# Designing a minibinder against a Rieske domain

A site that mixes opposite charges, exposed backbone and small hydrophobic patches poses a chemical problem: a binder must cover the nonpolar surface while supplying partners for the polar groups it takes out of water. The target here, a Rieske domain-containing protein from Myxococcia, presented such a site to a helical minibinder of 67 residues.

Target sequence: MAEKRTEALRWVEIPIALPPSGRTETFSLGDLELLLCNASGTPYIVRDECPHVRTSMKGGVIRGTILECPLHGGLMDLRDGSPKGMPIRSSGTCFRVRAQGDRWQVGLPL

Starting binder sequence: LLELLNLIMEFIRKQPFSKEELEYIEELYNRVIELGESGISEEEFDEEVRRKIRQIISFYLYIKANQ

This is the structural model for those sequences.
């Protein structure tokens, strides 16, 4: 029971290339605004909405697995969205990412 | 460019911020100083300084707008 609480996901091709290590790039899937983050070669995807002021985090930089929001320097962990530095005080939304051949896919809720 | 950040910090430290607000701004400053001590390239250090100047100014203006 507990091990099977993973939600069913629909997997969608990521329509952009992975940005350089330590960088981010925005993309949209329908009405969903997302941020593709390259953490030392590992892709992460979060909702492109800073938990502090709900603005885009495009242009934020990454050190380790921590994304720094470009506007006020708030820190968020890309692995689970947890706040890691003020003024971010609540969690952001993270999405699962998987490799599909030479491409990447994002897992969206059904 | 670091010289400009240091002047901005002199101004910031004289403002009537709460303890929590000042600690946060000082944390932003310290991230730059620590990065400079890590041996990164001059180009990356200069870019980090620019980023922190923008972030500190933006935070200051955000606080002023919400007073």
């Amino acid at each position: 029971m507990a091990e099977k609480r993973t939600e069913a996901l629909r997997w969608v091709e990521i329509p952009i290339a992975l940005p350089p290590s330590g960088r981010t790039e925005t993309f949209s899937l329908g009405d969903l605004e997302l941020l593709l983050c390259n953490a030392s070669g590992t892709p992460y995807i979060v909702r492109d909405e800073c938990p502090h002021v709900r603005t885009s985090m495009k242009g934020g930089v990454i050190r380790g697995t921590i994304l720094e929001c470009p506007l006020h320097g708030g820190l968020m962990d890309l692995r689970d969205g947890s706040p890691k530095g003020m003024p971010i005080r609540s969690s952001g939304t993270c999405f699962r990412v998987r490799a599909q051949g030479d491409r990447w896919q994002v897992g969206l809720p059904l | 460019l670091l010289e400009l950040l240091n002047l901005i910090m002199e101004f910031i430290r004289k403002q009537p911020f709460s303890k929590e607000e000042l600690e946060y701004i000082e944390e932003l400053y310290n991230r730059v100083i620590e990065l400079g001590e890590s041996g990164i390239s001059e180009e990356e250090f200069d870019e980090e300084v620019r980023r922190k100047i923008r972030q500190i100014i933006s935070f200051y203006l955000y606080i002023k707008a919400n007073q």

All structures and binding outcomes described here were computed predictions, not measurements.

The target's strands carried the charged R63 and E68 and the nonpolar V61 and L75. Its loops contributed H52, V53, P70, L71, H72, M86 and P87. The binder met this surface with its second and third helices. In each round, a script made substitutions in the working design, meaning the best design so far, and the variant was compared with it. Residues below belong to the binder unless marked as the target's.

## Round 1: E44N/R54N

The predicted binding outcome for E44N/R54N, relative to the starting design, was a loss. In helix 3, E44 had made no lasting contact and R54 had only grazed target L71. The variant could not be placed reliably on the target, a result these sparse contacts did not explain.

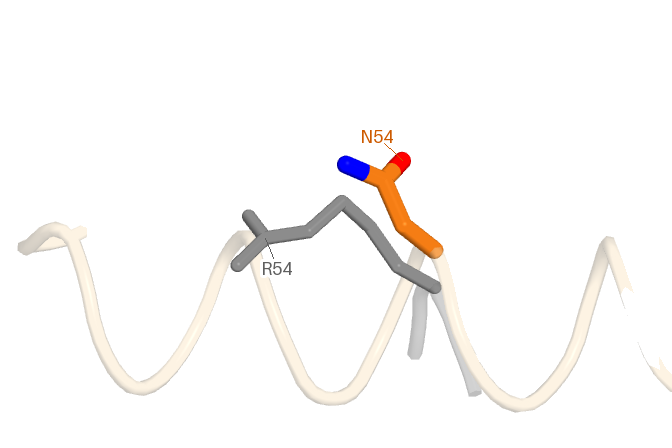
R54N is shown with the old side chain in gray and the new in orange; target residues, blue in other close-ups, are too distant to be drawn. Throughout, dashed lines are the polar contacts of just the one model drawn; the text follows the consensus of the predictions, so the two can differ.

## Round 2: Y62R

Y62R was predicted to weaken binding. The helix 3 tyrosine had rested against target H52, V53 and H72, whereas the arginine variant had no dependable bound arrangement. A flexible, charged side chain was probably a poor replacement for a ring lying against histidines and a valine.

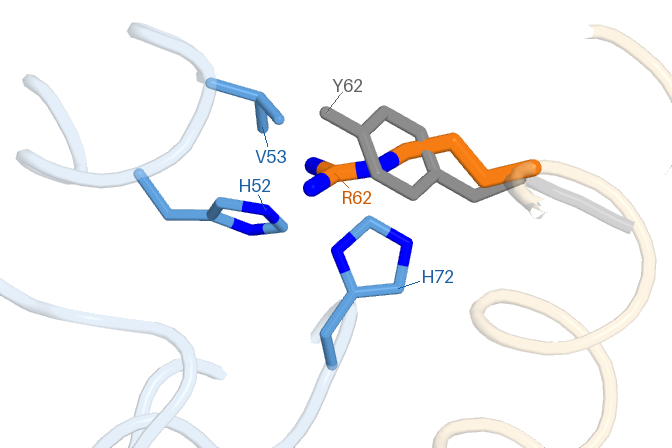
Y62R is overlaid on the earlier pose, with target H52, V53 and H72.

## Round 3: R51A/S58A

The R51A/S58A variant was expected to bind the target worse. On helix 3, R51 had leaned on target V61, near the like-charged target R63, while S58 had brushed target L71 and H72. The variant's placement was uncertain. Lost packing may have outweighed any relief from repulsion, although neither substitution was tested alone.

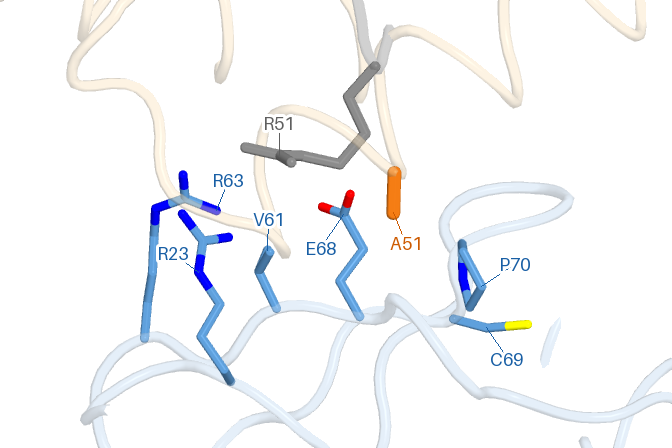
R51A is overlaid on the earlier pose, with target residues including V61, R63 and E68.

## Round 4: K52I/R54F

The prediction classed K52I/R54F as affinity-reducing. In helix 3, K52 had formed a salt bridge with target E68, and R54 had scarcely reached target L71. No reliable complex emerged. Isoleucine cannot pair with a carboxylate, which offered a plausible cause, but the phenylalanine could also have contributed.

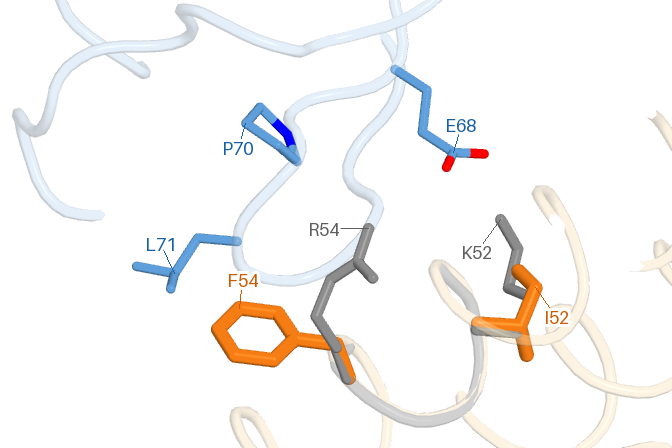
K52I/R54F is overlaid on the earlier pose, with target E68, P70 and L71.

## Round 5: R51W

For R51W, the computed outcome was a loss of binding strength. The substitution replaced the arginine lying against target V61 and removed a positive charge near target R63, leaving the binder's position unresolved. A rigid indole perhaps fitted this partly polar spot less well than a long, flexible chain.

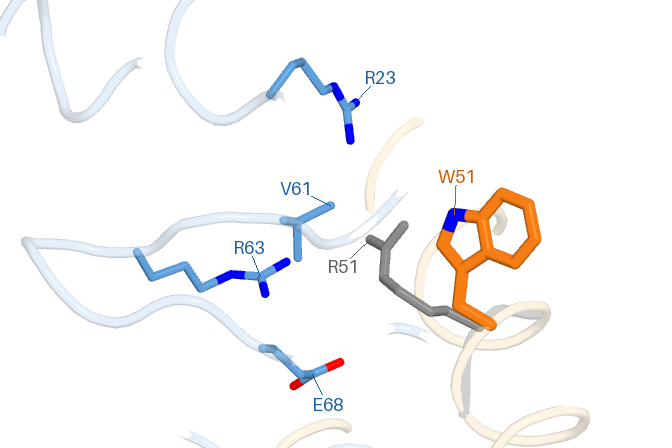
R51W is overlaid on the earlier pose, with target R23, V61, R63 and E68.

## Round 6: E44L/F59L

The modelled effect of E44L/F59L was to weaken binding. Of these helix 3 residues, only F59 had consistently touched the target, at H72. The variant gave no trustworthy geometry. Leucine may have lacked the flat face suited to a histidine ring, though its effect could not be separated from that of E44L.

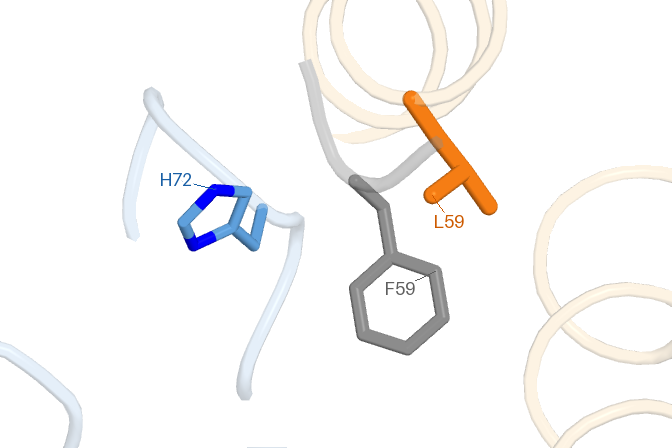
F59L is overlaid on the earlier pose, with target H72.

## Round 7: Y24M/R31K

The Y24M/R31K variant was predicted to bind worse. From helix 2, Y24 had hydrogen-bonded to the backbone of target H72 and covered target M86 and P87. R31 had paired with target E68, bonded to the backbone of target G73 and lain against target L75.

The new contacts could not be established. Methionine lacks a hydroxyl, and lysine keeps the charge without arginine's broad array of hydrogen-bond donors, so either change could have been costly.

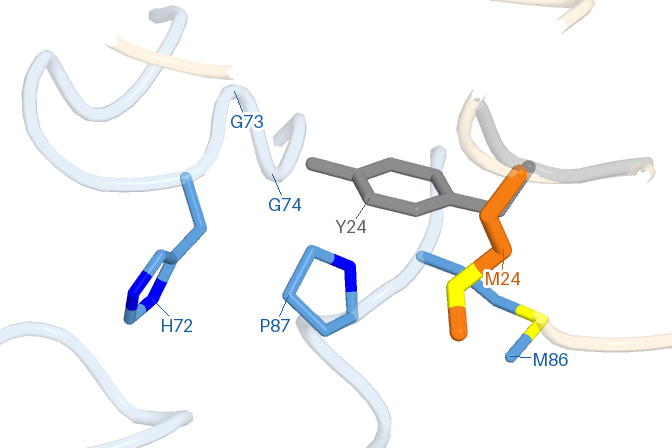
Y24M is overlaid on the earlier pose, with target H72, G73, G74, M86 and P87.

## Round 8: L22K

The calculation marked L22K as affinity-enhancing. Neither leucine nor lysine at this helix 2 position held a contact with the target, so the interface offered no explanation. Lysine may simply have suited a solvent-facing position. L22K became the first substitution carried into the working design.

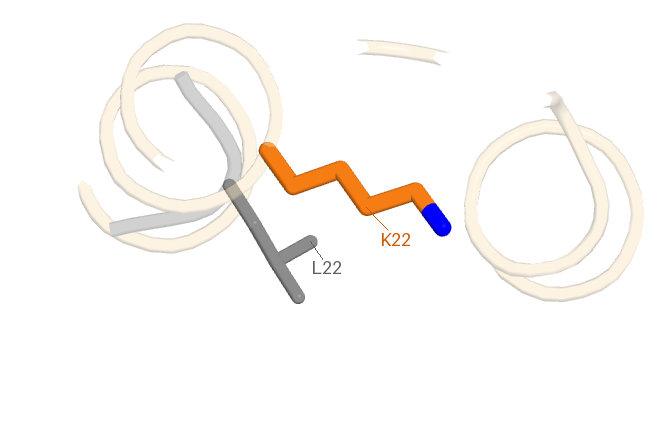
L22K is shown, with no target residue near enough to be drawn.

## Round 9: E48D

Against the new working design, the predicted binding outcome for E48D was a large loss. E48, on helix 3, had formed a salt bridge with target R63 while sitting near the like-charged target E68. The variant had no well-defined placement. Aspartate keeps the charge but is one methylene shorter, suggesting that reach mattered here.

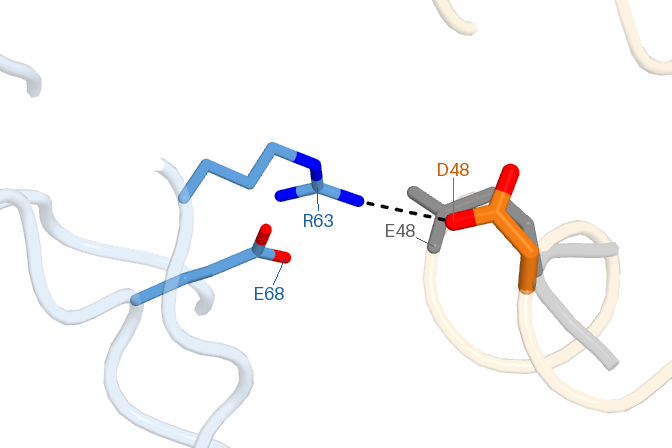
E48D is shown with target R63 and E68.

## Round 10: L28F/R51A

L28F/R51A was computed to weaken binding. L28 on helix 2 had lightly touched target H72 and G73, and R51 had covered target V61. With no credible bound structure, crowding by phenylalanine and lost arginine packing both remained possible causes. The latter agreed with rounds 3 and 5.

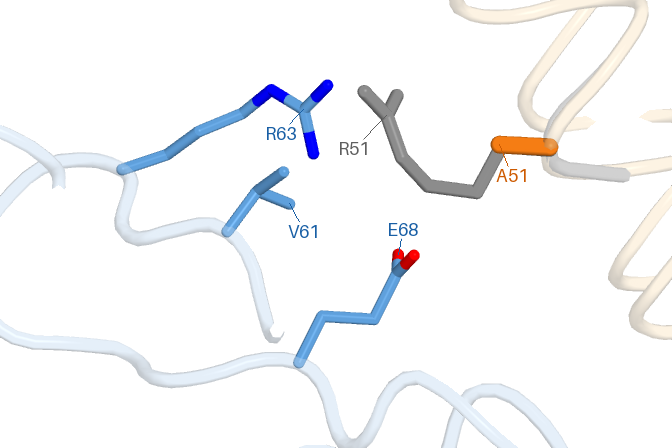
R51A is overlaid on the earlier pose, with target V61, R63 and E68.

## Round 11: S58N/F59Y

The S58N/F59Y variant was predicted to bind the target better. In the working design, S58 had rested on target L71; asparagine kept that contact and added a hydrogen bond to the same residue's backbone. Y59 preserved the ring contact with target H72 and also reached target P87. Elsewhere, Y24 gained a hydrogen bond to the backbone of target G73, and Y62 to target H52.

The pair appeared to add polar partners without sacrificing packing. Both substitutions were carried forward, with their separate contributions unknown.

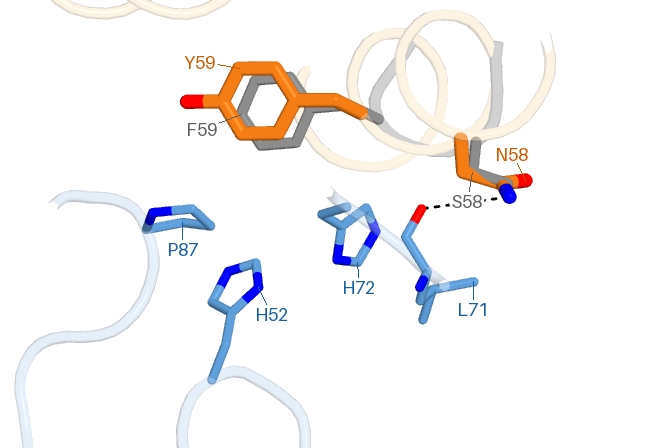
S58N/F59Y is shown with target H52, L71, H72 and P87.

## Round 12: R31H/N58M

R31H/N58M was strongly affinity-reducing in the prediction. R31 had engaged target E68, G73 and L75, and N58 had bonded to the backbone of target L71. How the variant would sit was unclear. Histidine is shorter than arginine and usually neutral, while methionine lacks an amide, so both could have removed polar interactions.

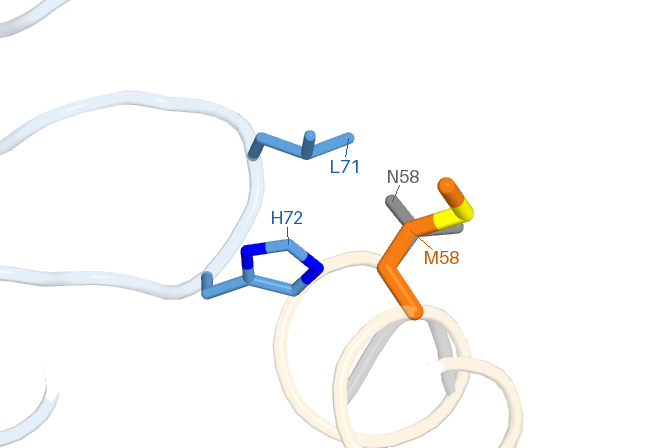
N58M is overlaid on the earlier pose, with target L71 and H72.

## Round 13: Y59E

The modelled binding outcome for Y59E was a loss. Glutamate still touched target P87 but gave up target H72. Y24 lost its hydrogen bonds to the backbone of target H72 and G73, and Y62 its bond to target H52. New packing of L28 against target G73 and a bond from R31 to the backbone of target M86 did not compensate. The ring at position 59 probably helped seat its neighbours against the target's loops.

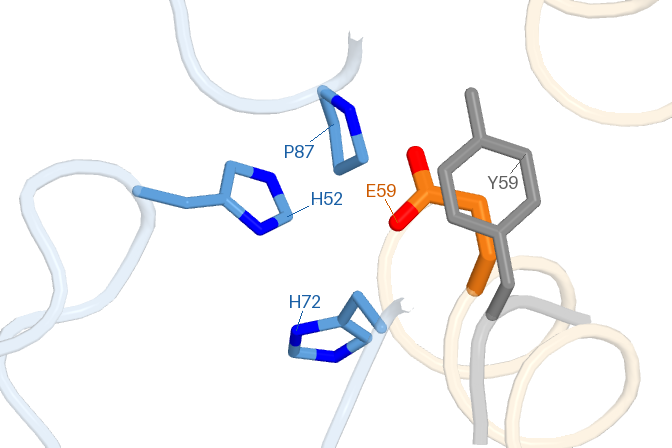
Y59E is shown with target H52, H72 and P87.

## Round 14: E20A/R31M

E20A/R31M was expected to weaken binding greatly. In the working design, E20 on helix 2 had only skimmed target R89, whereas R31 had maintained its contacts with target E68, G73 and L75. The variant's orientation was undetermined. Methionine can supply neither the salt bridge nor the hydrogen-bond donors, making R31M the likelier cause, though it was not isolated.

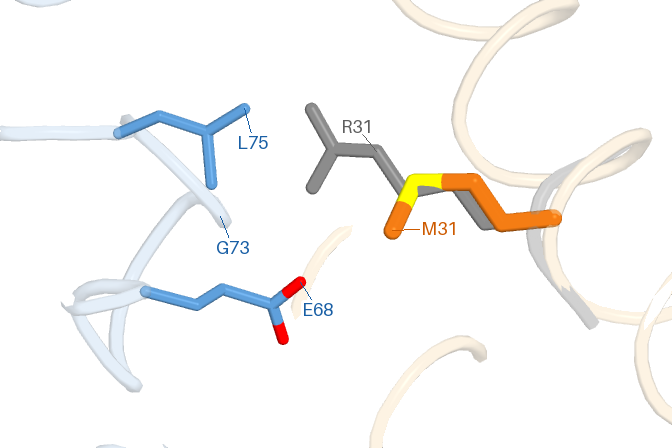
R31M is overlaid on the earlier pose, with target E68, G73 and L75.

## Round 15: E47R/R51L

The E47R/R51L variant was predicted to bind far worse. E47 on helix 3 had lacked a regular partner, R51 had lain against target V61, and the variant yielded no convincing complex. Leucine may have failed to reproduce arginine's reach, or the charge reversal at position 47 may have disturbed the pairing of neighbouring E48 with target R63.

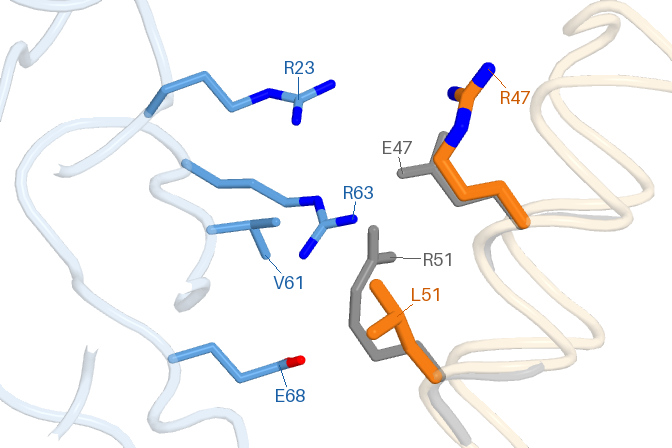
E47R/R51L is overlaid on the earlier pose, with target R23, V61, R63 and E68.

## Round 16: E42R/I63V

The prediction classed E42R/I63V as affinity-enhancing. Neither helix 3 position made persistent contact with the target before or after the change, so direct contacts did not account for the gain. An effect on the binder's own fold or overall charge was possible. Both substitutions joined the working design.

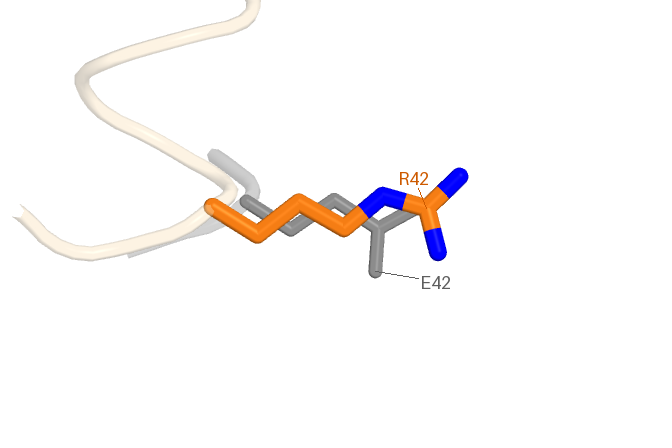
E42R is shown, with no target residue near enough to be drawn.

## Round 17: R54Y/Y62Q

The computed binding outcome for R54Y/Y62Q was a large loss. Y54 settled against target L71, which arginine had hardly touched. Q62 hydrogen-bonded to target H72 but lost the tyrosine's bond to target H52 and its packing across target H52, V53 and H72. Y24 also lost its bonds to the backbone of target G73 and G74. Together with round 2, this suggested a need for the ring at position 62, without clearing R54Y.

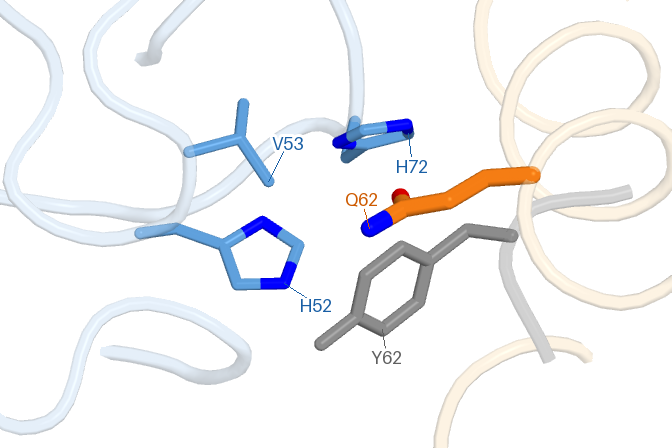
Y62Q is shown with target H52, V53 and H72.

## Round 18: S38E/N58S

S38E/N58S was predicted to weaken binding sharply. Position 38 on helix 2 had no stable target contact in either form. N58 had rested against target L71, its earlier hydrogen bond no longer evident in the working design. Serine kept that packing, a backbone hydrogen bond linked it to target H72, and Y24 gained a bond to the backbone of target M86. These contacts did not explain the loss, and neither substitution was kept.

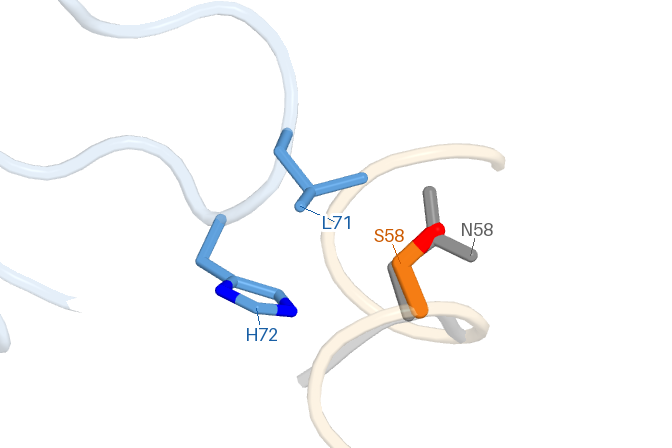
N58S is shown with target L71 and H72.

## The final design

The best design overall was the one from round 16, which carried L22K/E42R/S58N/F59Y/I63V. It was predicted to bind far better than the starting design, and its interface was modelled with confidence.

Final binder sequence: LLELLNLIMEFIRKQPFSKEEKEYIEELYNRVIELGESGISREEFDEEVRRKIRQIINYYLYVKANQ

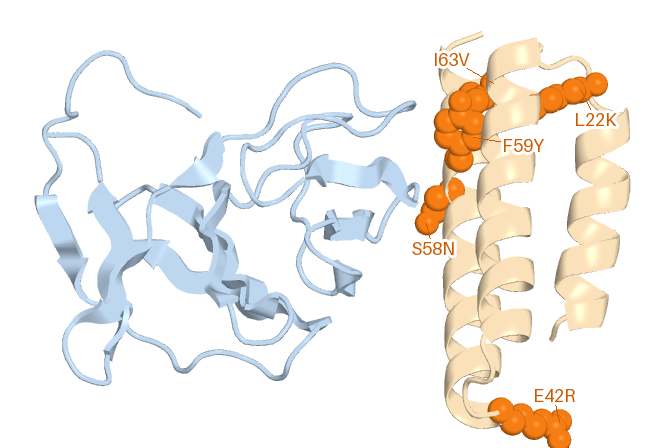
The final complex is shown with the target in pale blue, the binder in pale orange and the side chains that differ from the start as orange spheres.

## What this target wants from a binder

Along the target's strands, the predictions favored long, complementary charged side chains: R31 and K52 facing target E68, and E48 reaching target R63. They also favored R51 against target V61 despite the nearby like charge, since every variant that replaced it fared worse. Q55 hydrogen-bonded to target E68 and the backbone of target C69, but was never varied.

At the target's loops, the predictions favored aromatic rings bearing polar groups. Y24 covered target M86 and P87 while bonding to the target backbone from H72 to G74. Y59 lay against target H72, and Y62 spanned target H52, V53 and H72. A small amide, N58, was favored beside target L71, although that evidence came only from paired substitutions. Changes away from the interface also improved predicted binding, for reasons the contacts did not reveal.

The predictions argued against shortening E48, replacing the rings at positions 24, 59 and 62 with nonaromatic side chains, or giving up R31, R51 or K52. The evidence was most direct at positions 48, 51, 59 and 62, where a single substitution was enough to lower predicted affinity.